User: Which surface of the DUF721 domain-containing protein from Fervidobacterium thailandense does this antibody Fv cover?

Target: MLTLKNILEQLSRTNPFFGKLYALSLLKEHELQILGEHIAKHCTFTDFVDGRLVIVCDDYIWANEIRMLRRKLKRKIHEVCKLDVSEILIKVQQR

Starting design: VH: QVQLKESGPGLVAPSQSLSITCTVSGFSLSDDVVHWVRQPPGKGLEWLGMMDADDETFYNSALKSRLSISKDNSKSQVFLKMNSLQTDDTAMYYCASVELGLLNALAYWGQGTSVTVSS VL: DIVMTQSPSSLAMSVGQKVTMNCKSSQSLTNSNSGIIMLAWYQQKPGQSPKLLIYFASNRYSGVPDRFIGSGSGTDFTLTISSVEAEDLADYFCQQGDVTSSTFGGGTKVEIK

The two are predicted to dock like this:
């Protein structure tokens, strides 16, 4: 039985476009585990291109938390998803 | 596991300087932040300052002119320096750190080091 | 600077009794955007370092027993021990933790009869 994730994984082995989609799908799947319950209520992973992770937060206080602990976050992403994040871009979109 | 351990001079004369070292393990100083807190005997906790991951320092406003925080990432050490000591600087000195997602709640504490300022 | 005031300064209770202690801040500790309350509680047993009990006013830290209950908002906060045990002999401190500063309350000493 093939899921969309399984199809993306298989295609990612031979096609860089699907490799990017698969990586983002892993990040989204483990978002709560990576960010924890408090950050995940206010921030979300929106893009991952060439080692650059884009995180959108609704509050500058949580954006600053990610900035201050960004290297700890990169290490956790590597442990959970086996992905290497070289740069974190943080965007704040207040409501 | 996160561990912090303070070491200091124990006894210091008035008007001299205090230097305390916090040695950390279980995390990288370049990844994290460290706070300093003291507690005079029989009294409450007093926040002294912190250094963030971008090496910006923040101090208790009442003590700012006497305090300096620095670090050596290669040795996993954070340093607290306090000048012009007086007897009311006698206290237990702690270093502490945070956990991702809890903001400035101090989740990890060292055992503390006792400093007595006396002639 | 935010002033943190705790009351009472000390109290004594028998095992099984409810303990209530208060913390008051000179300014609201609620972040206006996120609604997060930047208030923490610490326990310090005799001869030990402080330990985090409660963060965000009401969230128990990992390993903290259910009898410890944090509540309150704005400027008025309460730590309750619903049924005190002998091991709860300690000093209790509240803390505000702003981005660039922090302040502790003066503490409440809890003694067990």
């Amino acid at each position: 039985m093939l899921t969309l994730k399984n199809i993306l994984e298989q295609l990612s082995r031979t096609n860089p476009f699907f490799g990017k989609l698969y990586a983002l799908s892993l990040l989204k799947e483990h978002e709560l585990q990576i960010l924890g319950e408090h950050i995940a209520k206010h921030c979300t992973f929106t893009d991952f291109v060439d080692g650059r992770l884009v995180i959108v937060c609704d509050d500058y206080i949580w954006a600053n938390e990610i900035r201050m602990l960004r290297r700890k976050l990169k290490r956790k992403i590597h442990e959970v998803c086996k992905l290497d994040v070289s740069e974190i871009l943080i965007k704040v979109q207040q409501r | 596991q996160v561990q912090l351990k303070e070491s200091g001079p124990g006894l210091v004369a008035p008007s001299q300087s205090l230097s305390i070292t916090c040695t950390v393990s279980g995390f990288s100083l370049s990844d994290d932040v460290v706070h300093w807190v003291r507690q005079p005997p029989g009294k409450g906790l007093e926040w002294l300052g912190m250094m963030d991951a971008d090496d910006e320092t923040f101090y208790n406003s009442a003590l700012k002119s006497r305090l300096s925080i620095s670090k050596d990432n290669s040795k996993s050490q954070v340093f607290l320096k306090m000048n012009s000591l007086q007897t009311d600087d006698t206290a237990m000195y702690y270093c502490a750190s945070v956990e991702l997602g809890l903001l400035n709640a101090l989740a990890y504490w060292g055992q503390g080091t006792s400093v007595t300022v006396s002639s | 600077d935010i002033v943190m005031t705790q009351s009472p300064s000390s109290l004594a209770m028998s095992v099984g009794q409810k303990v209530t202690m208060n913390c008051k801040s000179s300014q609201s500790l609620t972040n206006s955007n996120s609604g997060i309350i930047m208030l923490a509680w610490y326990q310090q047993k005799p001869g030990q370092s402080p330990k985090l009990l409660i963060y965000f006013a009401s969230n128990r830290y990992s390993g903290v027993p259910d009898r410890f209950i944090g509540s309150g908002s704005g400027t008025d906060f309460t730590l309750t021990i619903s049924s005190v045990e002998a091991e709860d002999l300690a000093d209790y401190f509240c803390q505000q933790g702003d981005v660039t500063s922090s302040t502790f309350g003066g503490g409440t000493k809890v003694e067990i009869k």

Reply: It covers a mostly helical face, with hydrophobic I61, W62 and M68, acidic D59 and E65, and a basic stretch from R67 to R75. H: and L: mark the antibody's heavy and light chains, target residues have no prefix, and numbering is sequential along each chain. All structures are modeled, so every effect on binding is a prediction rather than a measurement.

User: L:I36 in CDR-L1 packs against W62. What does L:I36T do?

Reply: It is expected to help, and becomes the best design so far. Threonine hydrogen-bonds to W62 and touches I61, while L:N31 gains a hydrogen bond to D59. A small hydroxyl probably suits this partly polar edge.

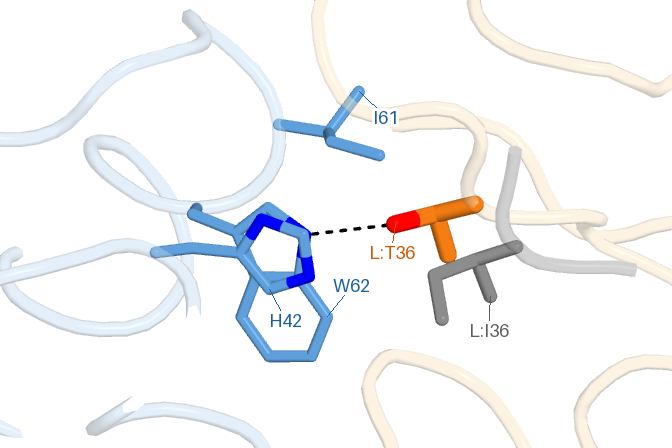
L:I36T near target H42, I61 and W62, with the old side chain gray, the new orange and target residues blue. Only one of the repeated predictions is pictured each time, with dashes for its possible hydrogen bonds; the description keeps to bonds found in a majority of the models.

User: What about H:L103F/L:N31D/L:Y55L? H:L103 contacts W62 and E65, while L:N31 and L:Y55 hydrogen-bond to D59 and H38, respectively.

Reply: Little change is expected, so the best design so far stands. Phenylalanine adds I61 packing, but L:L55 cannot hydrogen-bond and L:D31 puts negative charge beside D59. Gains and losses may cancel.

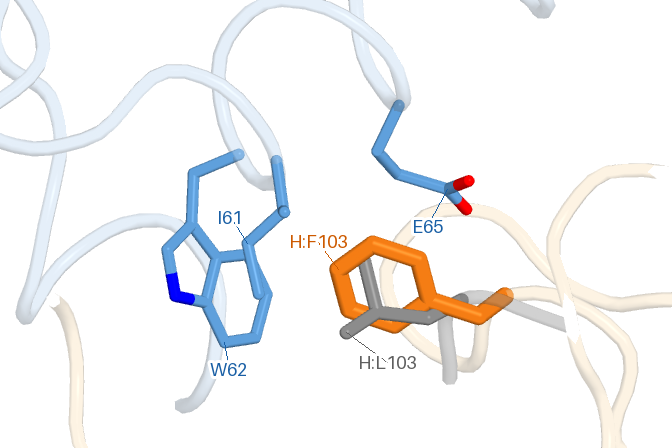
H:L103F with target I61, W62 and E65.

User: L:S34 hydrogen-bonds to D59. How does L:S34D fare?

Reply: It is expected to hurt. Aspartate reaches H42 and takes over the W62 hydrogen bond from L:T36, but gives up serine's bonds to D59. Repulsion between the two acids is a likely cause.

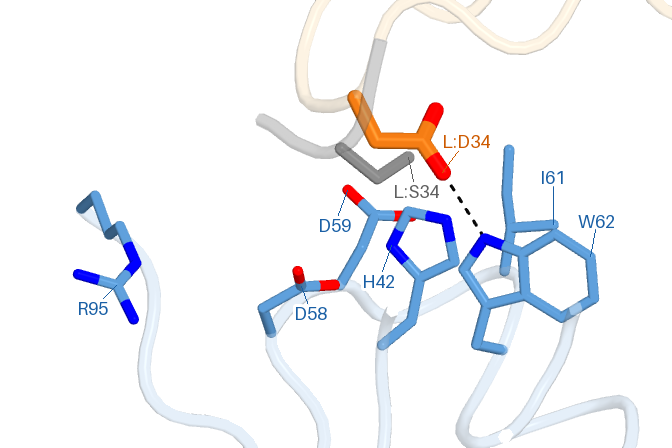
L:S34D with target H42, D58, D59, I61, W62 and R95.

User: And H:D31E/H:D52T/L:V99I? H:D31 pairs with R75, H:D52 pairs with R67 and touches M68, and L:V99 meets I61 and N64.

Reply: This mutant is expected to help, and all three mutations carry forward into the best design so far. Glutamate keeps the R75 salt bridge, threonine only grazes M68, and H:E56 now pairs with R67. Isoleucine extends to Y60. Broader packing may contribute, though no single mutation can be credited.

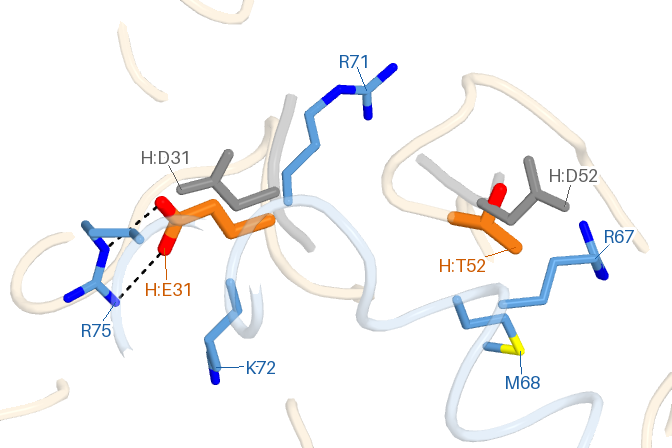
H:D31E/H:D52T with target R67, M68, R71, K72 and R75.

User: H:D32 pairs with K72, H:G101's backbone bonds to E65, and H:L103 rests on I61, W62 and E65. What happens with H:D32R/H:G101L/H:L103F?

Reply: Expect it to hurt badly. No reliable binding arrangement emerges, so explanations are tentative. Arginine would face a lysine, and leucine may crowd the space glycine leaves. H:L103F appeared earlier without such damage, making it the weaker suspect.

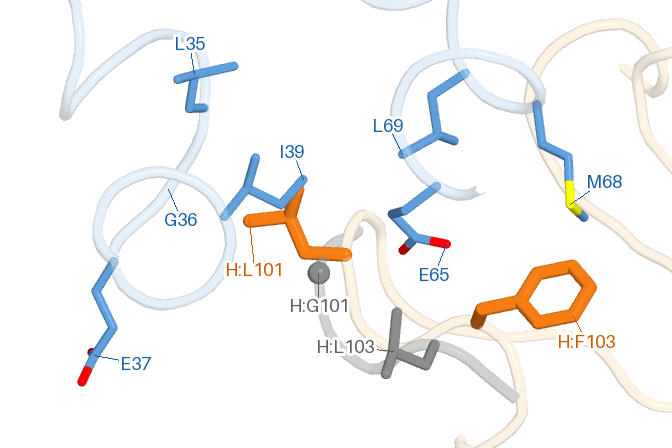
H:G101L/H:L103F laid onto the earlier design's pose, with target L35, G36, E37, I39, E65, M68 and L69.

User: What of H:G101A/H:L103I/L:Y55F, at the same two CDR-H3 sites and the framework tyrosine bonded to H38?

Reply: These are expected to hurt. Alanine keeps the E65 bond and adds I39 contact, and isoleucine retains leucine's partners. Phenylalanine still touches H38, without the hydrogen bond. That loss may matter, but an earlier mutant lost it with little net change, so the contacts leave the cause unsettled.

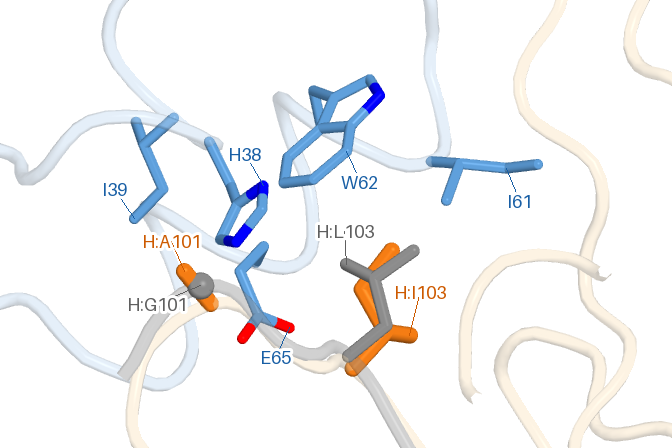
H:G101A/H:L103I with target H38, I39, I61, W62 and E65.

User: H:E31 lies against R71 and K72 and pairs with R75. How about H:E31H/H:G101A/H:L103W, again including the two neighbors of E65?

Reply: The combination is expected to hurt greatly, and its placement on the target is uncertain. Histidine removes a negative charge from the basic patch, and tryptophan may be too bulky.

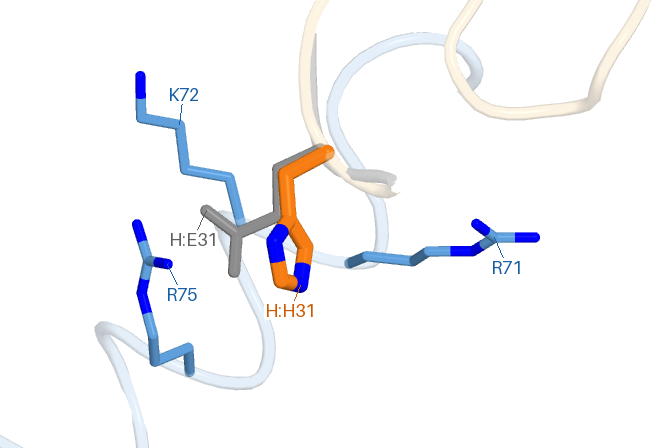
H:E31H with target R71, K72 and R75.

User: And H:E31D/H:L102T/H:L103G? Besides the R75 partner and the leucine on I61 and W62, this changes H:L102, which only brushes H38 and E65.

Reply: It is expected to hurt severely. Aspartate pairs with R71 and R75, and both new CDR-H3 residues bond to E65 through their backbones. However, glycine gives up leucine's packing, and L:I99 leaves Y60 and I61. Lost hydrophobic contact probably outweighs the polar gains.

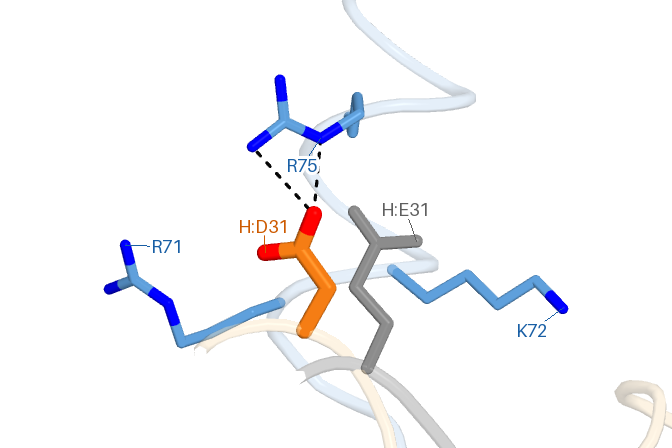
H:E31D with target R71, K72 and R75.

User: H:A53 in CDR-H2 makes a backbone hydrogen bond to R71. What does H:A53L do?

Reply: This single mutation is expected to hurt a great deal. Leucine packs against M68, but R71 loses its bonds to H:A53, H:S30 and H:D54. The new side chain seems to disturb the network holding that arginine.

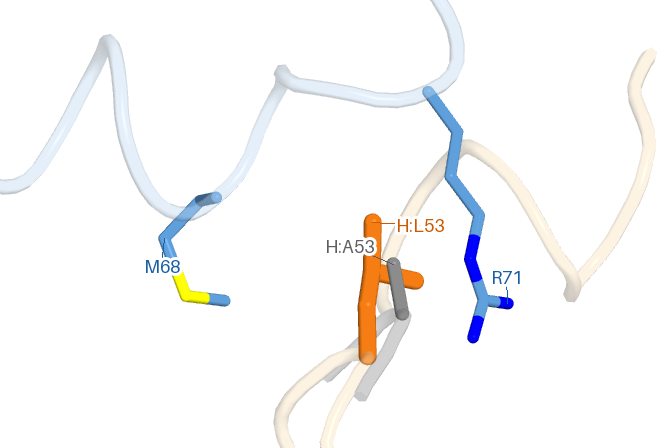
H:A53L with target M68 and R71.

User: Consider H:D32Y/H:L103G/L:N33L. The old residues contact K72, the I61/W62 patch and D59, respectively.

Reply: Together they are expected to hurt heavily, and modeling finds no dependable complex. Removing both the K72 charge partner and the central leucine is a plausible cause. The effect of L:N33L cannot be separated.

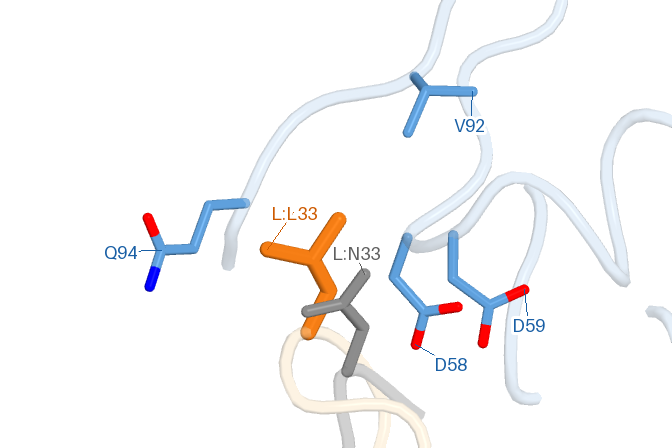
L:N33L with target D58, D59, V92 and Q94.

User: What about H:A53Q/H:D54E/L:S34H? H:A53 bonds to R71, H:D54 pairs with R70 and R71, and L:S34 bonds to D59.

Reply: The mutant is expected to hurt. Glutamine keeps the R71 backbone bond and adds contacts from R67 to L69, so a larger residue can fit here. Glutamate preserves both salt bridges. Histidine merely rests against D59, making serine's lost hydrogen bonds the likeliest cost.

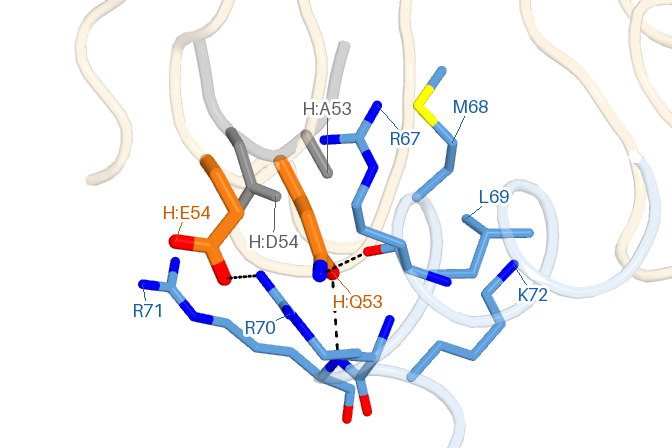
H:A53Q/H:D54E with target R67, M68, L69, R70, R71 and K72.

User: And L:S34H/L:Y55A/L:F56N? Serine holds D59, both aromatics touch H38, and L:F56 also meets W62.

Reply: That is expected to hurt as well. Histidine bonds to the D58 backbone instead, alanine makes no lasting contact, and asparagine scarcely reaches W62. New hydrogen bonds from L:S32 and L:N33 apparently cannot replace the aromatic packing and serine's bonds.

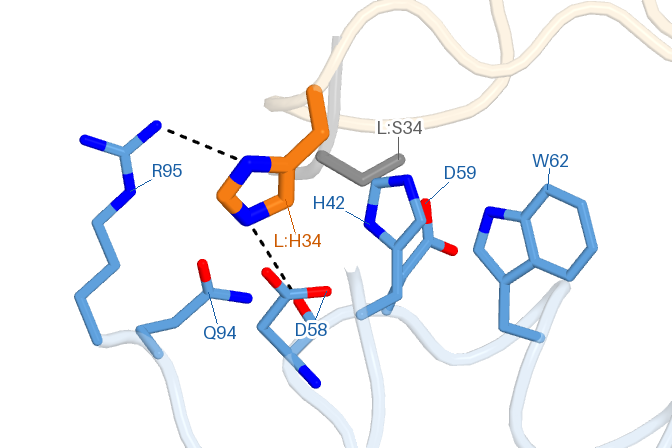
L:S34H with target H42, D58, D59, W62, Q94 and R95.

User: H:E56 pairs with R67, L:S34 bonds to D59, and L:M38 packs against I61. How does H:E56Q/L:S34Y/L:M38V compare?

Reply: It is expected to hurt. Glutamine hardly meets R67, tyrosine only skims H42, and valine falls nearly out of reach of I61. Each loosens a contact, so the cost may be shared.

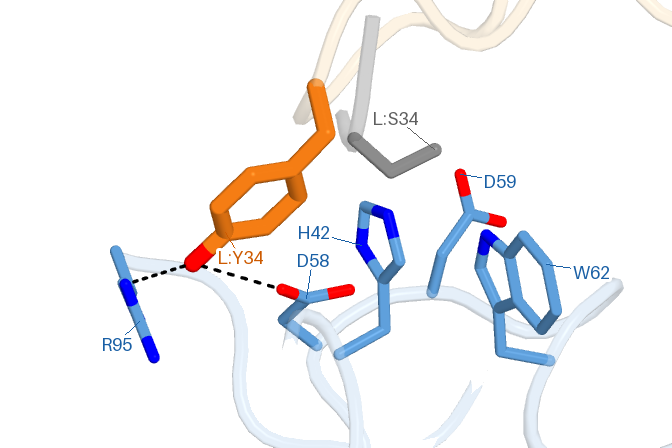
L:S34Y with target H42, D58, D59, W62 and R95.

User: What about H:S30Y/H:E56Q/H:L103W? H:S30's backbone bonds to R71, H:E56 pairs with R67, and H:L103 covers I61, W62 and E65.

Reply: Expect this to hurt sharply. Tyrosine keeps the backbone bond and packs against R71, while glutamine trades the salt bridge for a hydrogen bond. Tryptophan contacts N64 instead of W62, and L:I99 loses I61. Its bulk may disrupt the central packing, though it is never tested alone.

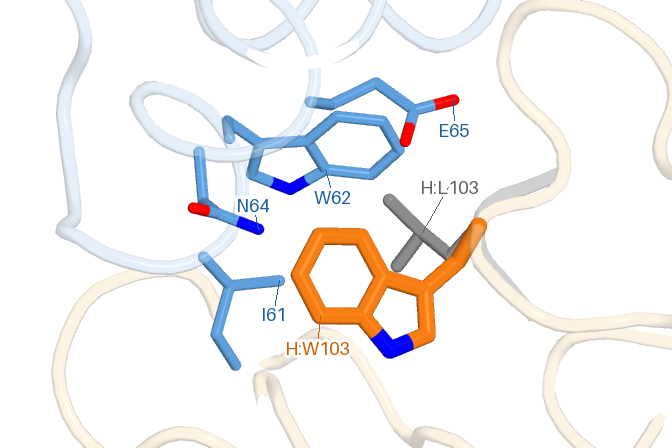
H:L103W with target I61, W62, N64 and E65.

User: L:M38 packs against I61. What does L:M38L do?

Reply: It is expected to make little difference, and is not carried forward. Leucine maintains the I61 contact, suggesting that a similarly sized hydrophobic residue serves equally well.

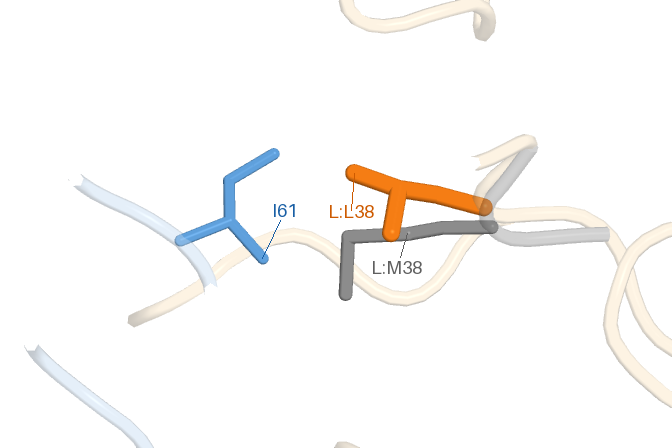
L:M38L with target I61.

User: Which design is best overall, and what does this target want?

Reply: The best carries H:D31E/H:D52T/L:I36T/L:V99I. Together these are expected to help greatly relative to the start, and the modeled interface is confident.

Final design: VH: QVQLKESGPGLVAPSQSLSITCTVSGFSLSEDVVHWVRQPPGKGLEWLGMMTADDETFYNSALKSRLSISKDNSKSQVFLKMNSLQTDDTAMYYCASVELGLLNALAYWGQGTSVTVSS VL: DIVMTQSPSSLAMSVGQKVTMNCKSSQSLTNSNSGTIMLAWYQQKPGQSPKLLIYFASNRYSGVPDRFIGSGSGTDFTLTISSVEAEDLADYFCQQGDITSSTFGGGTKVEIK

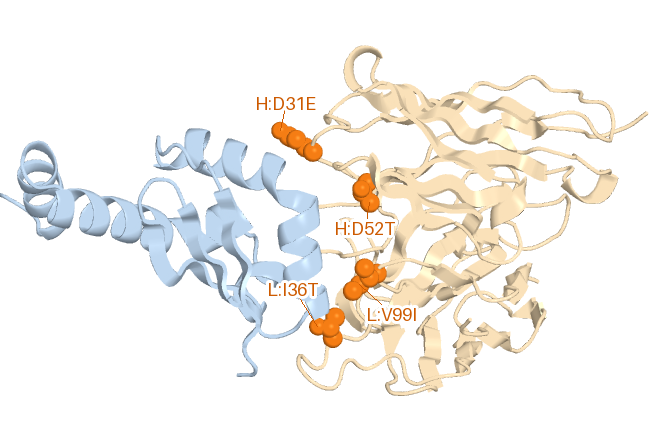
The final complex, with the target pale blue, the binder pale orange and side chains that differ from the start as orange spheres.

The predictions favor acids at H:31, H:32, H:54 and H:56, facing R67, R70, R71, K72 and R75, with alanine at H:53 preserving the R71 network. In the center, they favor glycine at H:101 beside E65, and medium hydrophobic residues at H:103, L:38 and L:99 around I61. At the light-chain edge, they favor serine at L:34 for D59, threonine at L:36 for W62, and aromatic packing on H38 and W62.

They argue against an acid at L:34 and leucine at H:53. Less certainly, because the evidence comes from combined mutations, they disfavor removing the heavy-chain acids that face the basic stretch, bulky residues at L:34, and glycine or tryptophan at H:103.